# A nanobody on the helical face of a DUF4913 protein

The surface this nanobody covers is mostly helical, with a short loop at one edge, and mixes aromatic and aliphatic side chains with polar ones. It belongs to a DUF4913 domain-containing protein from an unclassified Streptomyces.

Target sequence: MEGSAYAHSLRQLTLWTHHVLLPVYGREVTSAAPWCARWWEHPEAVALLHGLWLAWGDLTGPGSTMTGPANWHRDYLYNVLDHLRAPQGPFAGCKPNTHRPKESPTVAAVDPFGPVPPPA

Starting nanobody: QVQLVESGGGLVQPGGSLRLSCAASGFTISNASTGWYRQAPGKQRELVARFITSLFKRYADSVKGRFTISGDNAKNTVYLQMNSLKPEDTAVYYCNAKPNSSGSPIYFDNYWGQGTQVTVSS

In silico complex, binder last:
């Protein structure tokens, strides 16, 4: 996702997260169940929330079945929130006013089948 | 103008493979959940495979392990790889997409392609 399509998607996701998700499903923030106020600075959180938002549209929007909202809660919402709010999850170490960036593992430049192709 | 154009259908023998393509225009597939449905004569349209992102995929029980849904954001195209095809897979296959295309974060559209025929027979 690049350029204006990325900016649009992130803007809409942010509006949905702040005005739909968190007001309804947000819970008290603790060290055992953390939440980062700057969640968009956690790439894993962005990926999980983006998928949750699209699933919400799929399961609660036009063309969904009457069981769609229940399936969204059971299959997507609780799984995503459990991952995000896990003590060792993407928000681990964040405080209410302090974002703590996470270090990623080193990625090898070599693969077992040959040199890595140049970026497209 | 949103369009979904399926291709890749045809006649194939049991045990064979086909790859269906759904080329999207008028929205980006990364901003939509997308999927494949099929309808055999005299039957209701049923889900085959659906994906929101590479993280969230769903398959009908009858196709698990044989079919794979994927997407190519650069080509704005969704694929259905169908392996180990059986006569009961014979149907018209439809692409579906639900893009967020309005200025509202809660509104998602619902679009269908025209379908592509898959026939599995000896």
């Amino acid at each position: 996702m690049e350029g204006s399509a990325y900016a649009h998607s992130l803007r809409q996701l942010t509006l949905w997260t702040h005005h739909v998700l968190l007001p309804v499903y947000g819970r008290e923030v603790t060290s055992a169940a953390p939440w980062c106020a700057r969640w968009w600075e956690h790439p894993e959180a962005v990926a999980l929330l983006h998928g949750l938002w699209l699933a919400w549209g799929d399961l609660t929007g036009p063309g969904s079945t009457m069981t769609g909202p229940a399936n969204w809660h059971r299959d997507y919402l609780y799984n995503v929130l459990d991952h995000l709010r896990a003590p060792q999850g993407p928000f681990a170490g964040c405080k209410p006013n302090t974002h703590r960036p996470k270090e990623s593992p080193t990625v090898a430049a070599v693969d077992p089948f040959g040199p890595v192709p140049p970026p497209a | 103008q949103v369009q979904l154009v399926e291709s890749g259908g045809g006649l194939v023998q049991p045990g064979g493979s086909l790859r269906l393509s759904c080329a999207a225009s008028g929205f980006t597939i990364s901003n939509a959940s997308t999927g494949w449905y099929r309808q055999a004569p005299g039957k209701q349209r049923e889900l085959v495979a659906r994906f929101i992102t590479s993280l969230f995929k769903r398959y009908a029980d009858s196709v698990k392990g044989r079919f794979t849904i994927s997407g190519d954001n650069a080509k704005n195209t969704v694929y259905l790889q169908m392996n180990s095809l059986k006569p009961e897979d014979t149907a018209v296959y439809y692409c579906n997409a639900k893009p967020n295309s309005s200025g509202s974060p809660i509104y998602f559209d619902n679009y269908w392609g025209q379908g592509t025929q898959v026939t599995v027979s000896s």

All structures and outcomes here are computed rather than measured, with each change in binding reflecting how a model rates that variant's interface. Residues are numbered sequentially along each chain, not by an antibody scheme. Each round edits the parent sequence, the best design up to that point.

## CDR3 and its neighbours

Round 1. What does S102P, in CDR3, do to the starting design?

Prediction: It scores far below the parent sequence. Binder Ser102 only grazes target His8, and the proline variant has no reliable placement. Proline restricts the backbone, but so faint a contact does not explain the drop.

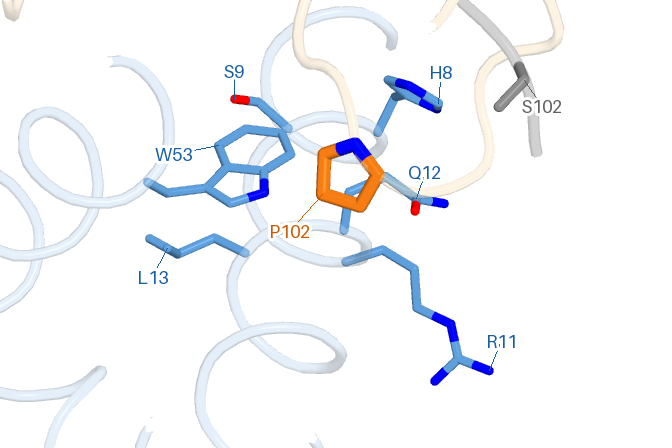
S102P overlaid on the earlier pose near target His8, Gln12 and Trp53, with the old side chain gray, the new one orange and target residues blue. In every panel, a dashed line is a polar contact in that particular model; the text counts only contacts that most of the models share.

Round 2. How does S33T + K98H + F108D, spanning CDR1 and CDR3, fare?

Prediction: The variant scores far below the parent sequence and cannot be placed with confidence. In the parent, binder Ser33 hydrogen-bonds to target Asp58, and binder Lys98 forms a salt bridge with it. Binder Phe108 rests on target Trp53, Leu54, Trp56 and Gly57. Histidine is shorter than lysine and usually neutral, while aspartate brings charge to a nonpolar patch, so either could contribute.

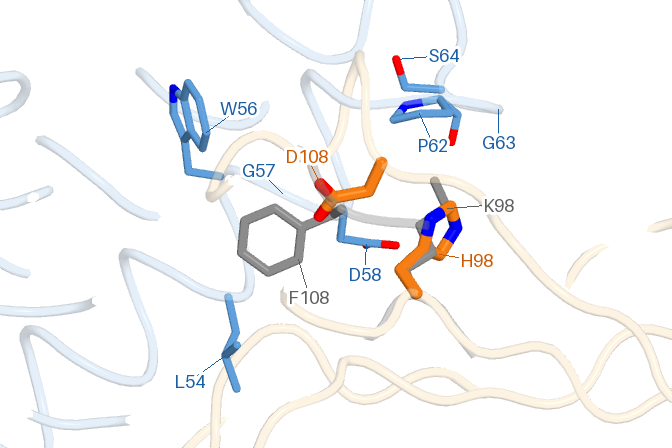
K98H + F108D overlaid on the earlier pose near target Trp56, Gly57 and Asp58.

Round 3. What follows from S30Q + I106Y + F108L, in the same two loops?

Prediction: This set also scores far below the parent sequence, with an uncertain pose. The parent's Ser30 makes a backbone hydrogen bond to target His50, and its Ile106 leans on target Trp56. Tyrosine adds bulk at 106 while leucine removes the ring at 108, but their effects cannot be separated.

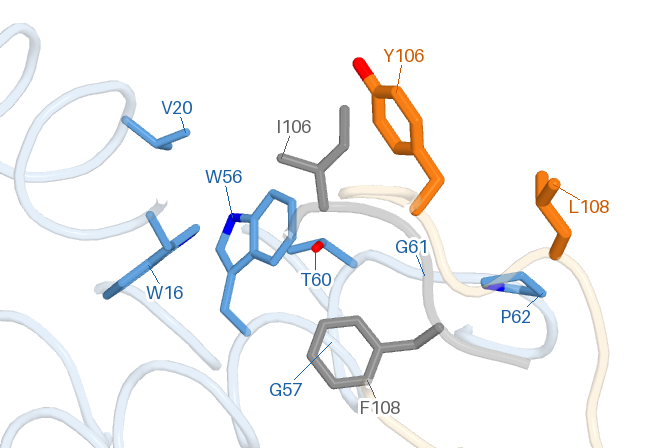
F108L + I106Y overlaid on the earlier pose near target Trp16, Val20 and Trp56.

Round 4. Where does G103D, in CDR3, land?

Prediction: It scores far above the parent sequence and is carried forward. Glycine and aspartate both merely brush target Gln12, so the contacts do not account for the gain. Replacing a flexible glycine may favor a useful loop shape.

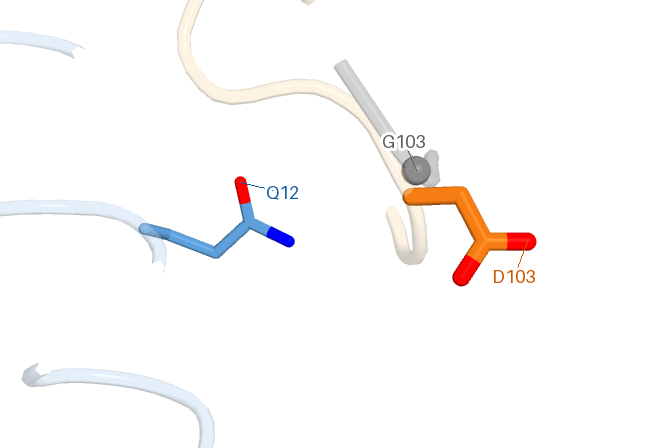
G103D beside target Gln12.

Round 5. What happens with F108M alone, in CDR3?

Prediction: Methionine scores far below the parent sequence. The phenylalanine ring covers target Trp53, Leu54, Trp56 and Gly57, whereas the variant finds no dependable pose. Both side chains are hydrophobic, which suggests that this patch also needs the shape of a flat, rigid ring.

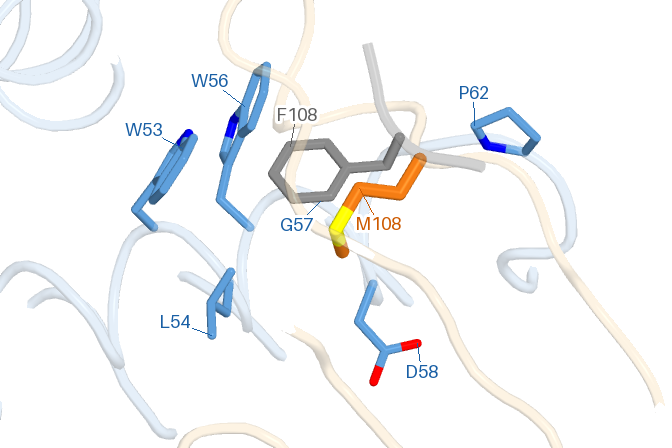
F108M overlaid on the earlier pose near target Trp53, Leu54, Trp56 and Gly57.

Round 6. How does N110V, late in CDR3, compare?

Prediction: Valine scores above the parent sequence and is kept. Binder Asn110 only skims target Pro62 and Gly63 in this parent, while Val110 settles against Pro62. A compact nonpolar side chain probably suits the proline ring better than an amide does.

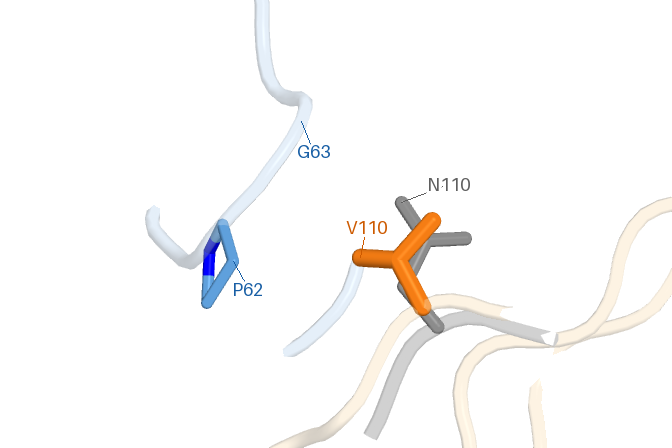
N110V beside target Pro62 and Gly63.

## The contacts of CDR1, CDR2 and CDR3

Round 7. What is the effect of S30F + S102P + D109L, in CDR1 and CDR3?

Prediction: The variant scores about level with the parent sequence, which stays. Binder Phe30 keeps the backbone hydrogen bond to target His50 and adds packing against Tyr6, Ser9 and His50. Binder Pro102 gives up the backbone hydrogen bond that Ser102 now makes to target Gln12, and position 109 has no lasting contact before or after. Binder Asn100 gains a hydrogen bond to Gln12, but binder Phe56 loses target Leu48 and binder Lys98 loses its packing against target Asp58. Gains and losses may cancel.

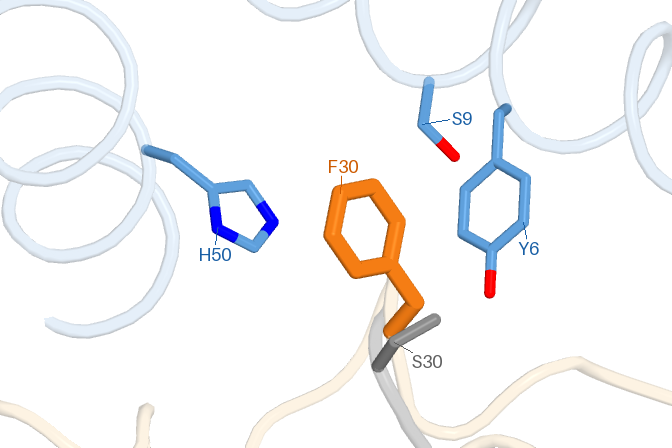
S30F beside target Tyr6, Ser9 and His50.

Round 8. What comes of N31D + F108W + V110D, again in CDR1 and CDR3?

Prediction: Together they score far below the parent sequence, leaving the pose unresolved. Binder Asn31 touches target Ser9, Trp53 and Leu54 only lightly in the parent. Tryptophan may be too large for the Phe108 site, and aspartate is a poor chemical substitute for valine against target Pro62, though neither is tested alone.

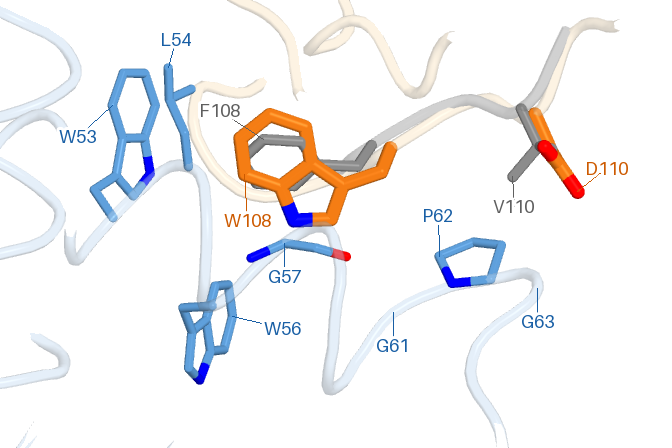
F108W + V110D overlaid on the earlier pose near target Trp53, Trp56 and Pro62.

Round 9. How does T53A + N100I + P105V, in CDR2 and CDR3, perform?

Prediction: It scores far below the parent sequence, without a trustworthy pose. The parent's Thr53 makes only faint contact, and its Asn100 lies against target Trp53. Binder Pro105 nestles among target Gln12, Leu15 and Trp16, with a backbone hydrogen bond to Trp53. Losing that proline is one plausible cause.

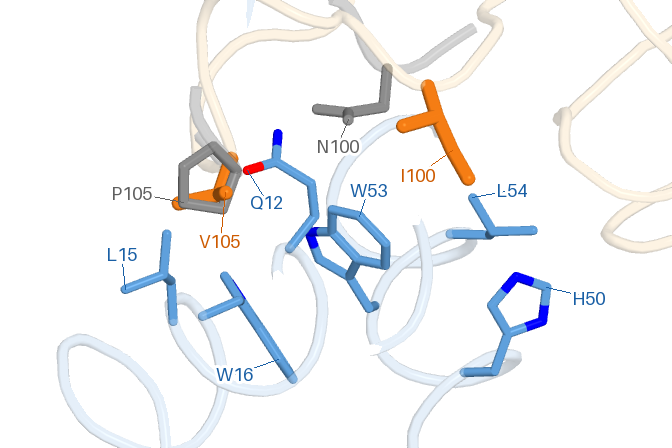
P105V + N100I near target Gln12, Leu15, Trp16 and Trp53.

Round 10. What about I52V + I106V + V110F, also in CDR2 and CDR3?

Prediction: The combination scores far below the parent sequence, and its placement is uncertain. In the parent, binder Ile52 fits against target Gly51, Leu54, Ala55 and Tyr76, while Ile106 meets target Trp56 and Val110 meets target Pro62. Shortening both isoleucines could leave gaps, and phenylalanine could crowd Pro62.

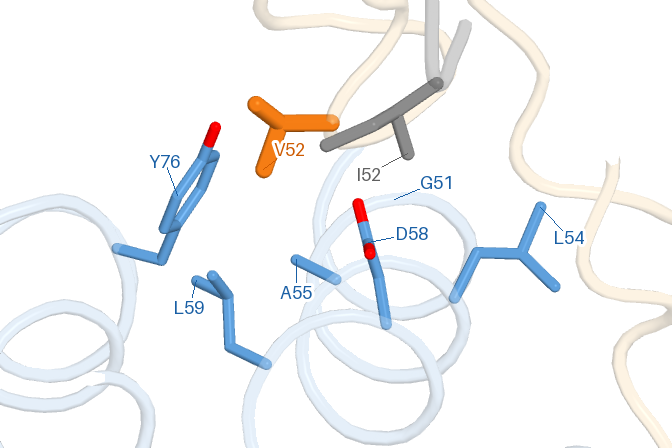
I52V overlaid on the earlier pose near target Gly51, Leu54, Ala55 and Tyr76.

Round 11. Where does N31L + S104R + P105F, in CDR1 and CDR3, fall?

Prediction: It scores far below the parent sequence, and no convincing pose emerges. Binder Asn31 and Ser104 touch the target only lightly in the parent, so Pro105 has the most contact to lose. Arginine and phenylalanine together may also be too bulky beside target Gln12.

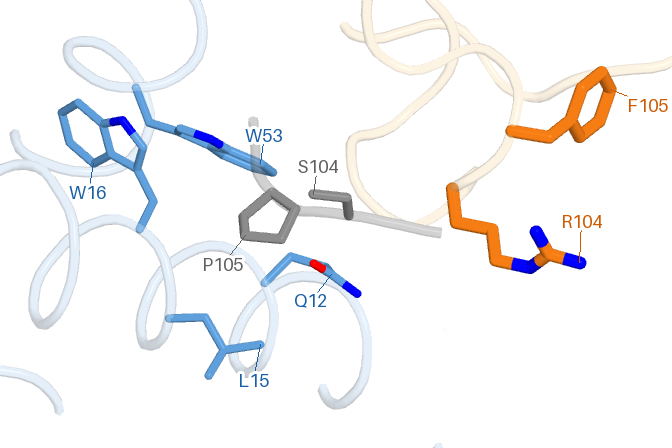
P105F + S104R overlaid on the earlier pose near target Gln12, Leu15, Trp16 and Trp53.

Round 12. What does S30F + P99V + S102P, in those same loops, bring?

Prediction: This trio scores above the parent sequence, and all three edits are carried forward. Binder Phe30 again spreads over target Tyr6, Ser9 and His50, and Pro102 again gives up a backbone hydrogen bond to target Gln12. Position 99 has no stable contact as either residue. Elsewhere, binder Thr53 gains packing against target His50, binder Arg58 forms a salt bridge with target Asp58, and binder Asn100 hydrogen-bonds to Gln12.

The contacts lost in round 7 survive here, with P99V in place of D109L, but no single edit can take the credit. The contrast with round 1 suggests that the effect of Pro102 depends on the surrounding sequence.

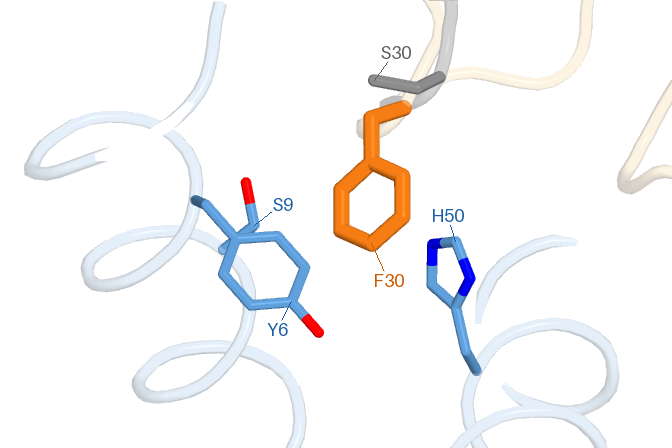
S30F beside target Tyr6, Ser9 and His50.

## Side chains along the helical face

Round 13. What does P105L do by itself in CDR3?

Prediction: Leucine scores far below the parent sequence. It keeps contact with target Leu15 but loses Gln12, Trp16 and the backbone hydrogen bond to Trp53. CDR2 also loses contact with target Ala47, His50 and Gly51, although binder Ile52 picks up target Asp58. Proline probably supplies both a close fit and the right backbone turn, consistent with rounds 9 and 11.

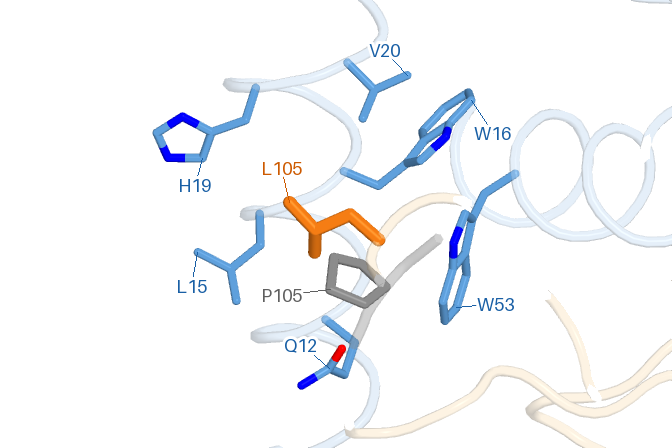
P105L near target Gln12, Leu15, Trp16 and Trp53.

Round 14. How does F56D, in CDR2, turn out?

Prediction: The edit scores far below the parent sequence. Binder Phe56 covers target Leu48, Gly51, Tyr76 and Val80, whereas aspartate keeps only Tyr76, to which it hydrogen-bonds. Binder Phe30 also loses its packing against target Tyr6 and Ser9 and its hydrogen bond to His50. New polar contacts, here and elsewhere, apparently cannot replace that nonpolar coverage.

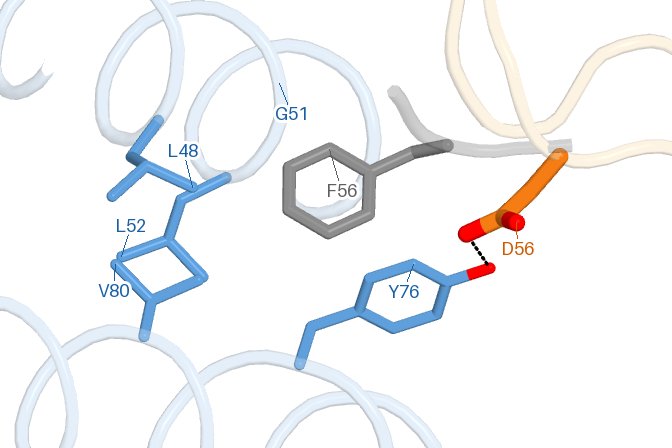
F56D near target Leu48, Gly51, Tyr76 and Val80.

Round 15. What results from S33A + F108I + V110I, in CDR1 and CDR3?

Prediction: These edits score far below the parent sequence. Binder Ala33 still touches target Asp58 but lacks the hydroxyl that hydrogen-bonds to it. Binder Ile108 reaches target Gly57 and Pro62, abandoning Trp53, Leu54 and Trp56, while Ile110 stays against Pro62. The changes at 33 and 108 are the likelier causes.

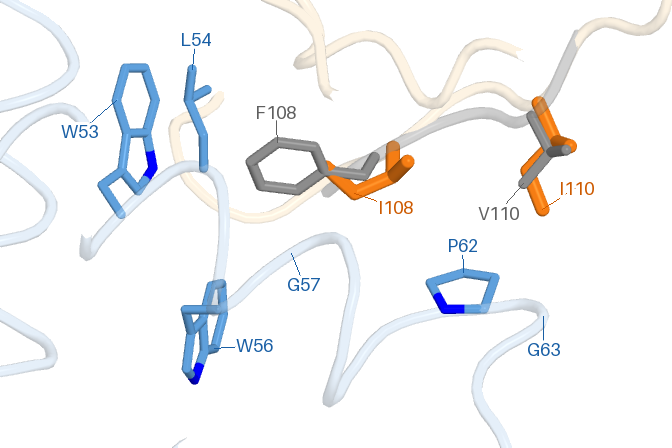
F108I + V110I near target Trp53, Trp56, Gly57 and Pro62.

Round 16. What is the outcome of S101G, in CDR3?

Prediction: Glycine scores about the same as the parent sequence and is not kept. The hydrogen bond from binder position 101 to target Gln12 uses the backbone and survives, so the serine side chain seems dispensable. Added contacts from binder Phe30 to target Met1 and binder Pro105 to target Trp53 bring no clear gain.

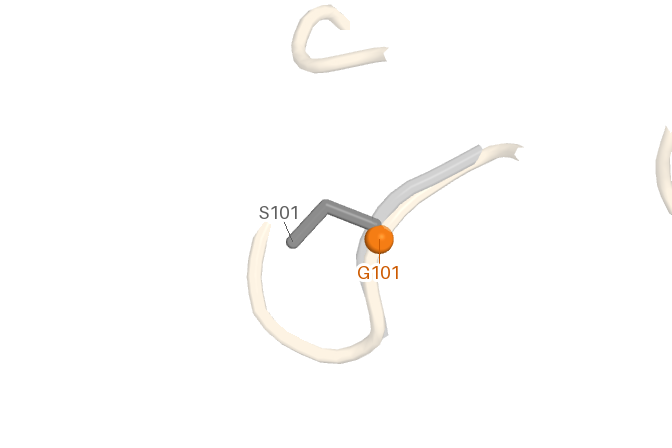
S101G, with no target residue close enough to be drawn.

Round 17. How does N31A + F56L + F108V, one edit in each CDR, compare?

Prediction: It scores far below the parent sequence and has no reliable pose. Alanine removes the amide of binder Asn31, which hydrogen-bonds to target Ser9 in this parent. Both phenylalanines give way to smaller side chains, probably leaving their nonpolar patches underfilled, though the three effects cannot be told apart.

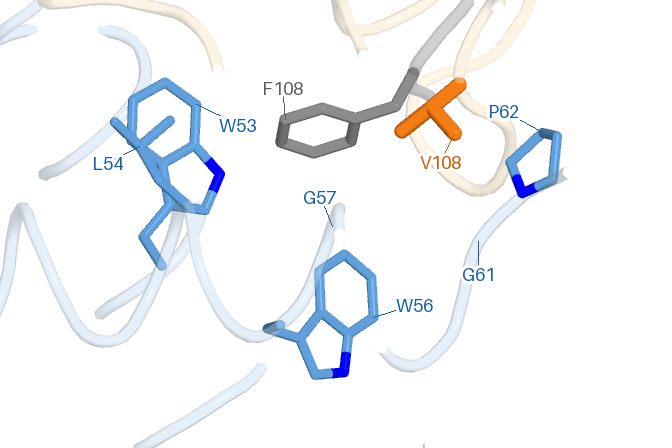
F108V overlaid on the earlier pose near target Trp53, Leu54, Trp56 and Gly57.

## What this surface asks of a binder

The best design comes from round 12 and carries S30F + P99V + S102P + G103D + N110V. It scores far above the starting nanobody, and its interface is predicted with confidence.

Best design: QVQLVESGGGLVQPGGSLRLSCAASGFTIFNASTGWYRQAPGKQRELVARFITSLFKRYADSVKGRFTISGDNAKNTVYLQMNSLKPEDTAVYYCNAKVNSPDSPIYFDVYWGQGTQVTVSS

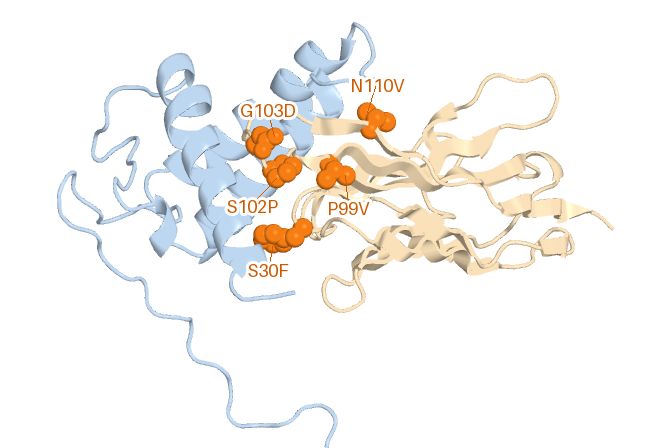
The whole final complex, with the target pale blue, the binder pale orange and side chains that differ from the start shown as orange spheres.

The predictions favor three closely fitted binder residues: Phe108 over target Trp53, Leu54, Trp56 and Gly57; Pro105 against target Gln12, Leu15 and Trp16; and Phe56 over target Leu48, Gly51, Tyr76 and Val80. A lone substitution at each sharply weakens predicted binding. Binder Ile52 and Ile106 add nonpolar contact, though they are changed only in combinations.

Target Asp58 is met by a hydroxyl from binder Ser33 and positive charges from binder Arg50, Arg58 and Lys98. Target Gln12 takes hydrogen bonds from CDR3, largely through the backbone. At the edges, the predictions favor aspartate over glycine at binder position 103 and valine at 110 against target Pro62. Binder Phe30 adds coverage of target Tyr6, Ser9 and His50, but improves the prediction only as part of a combination.

The changes to avoid, on these predictions, are putting charge on the nonpolar patches, stripping target Asp58 of its partners, and replacing binder Phe108 or Pro105, even with another hydrophobic residue.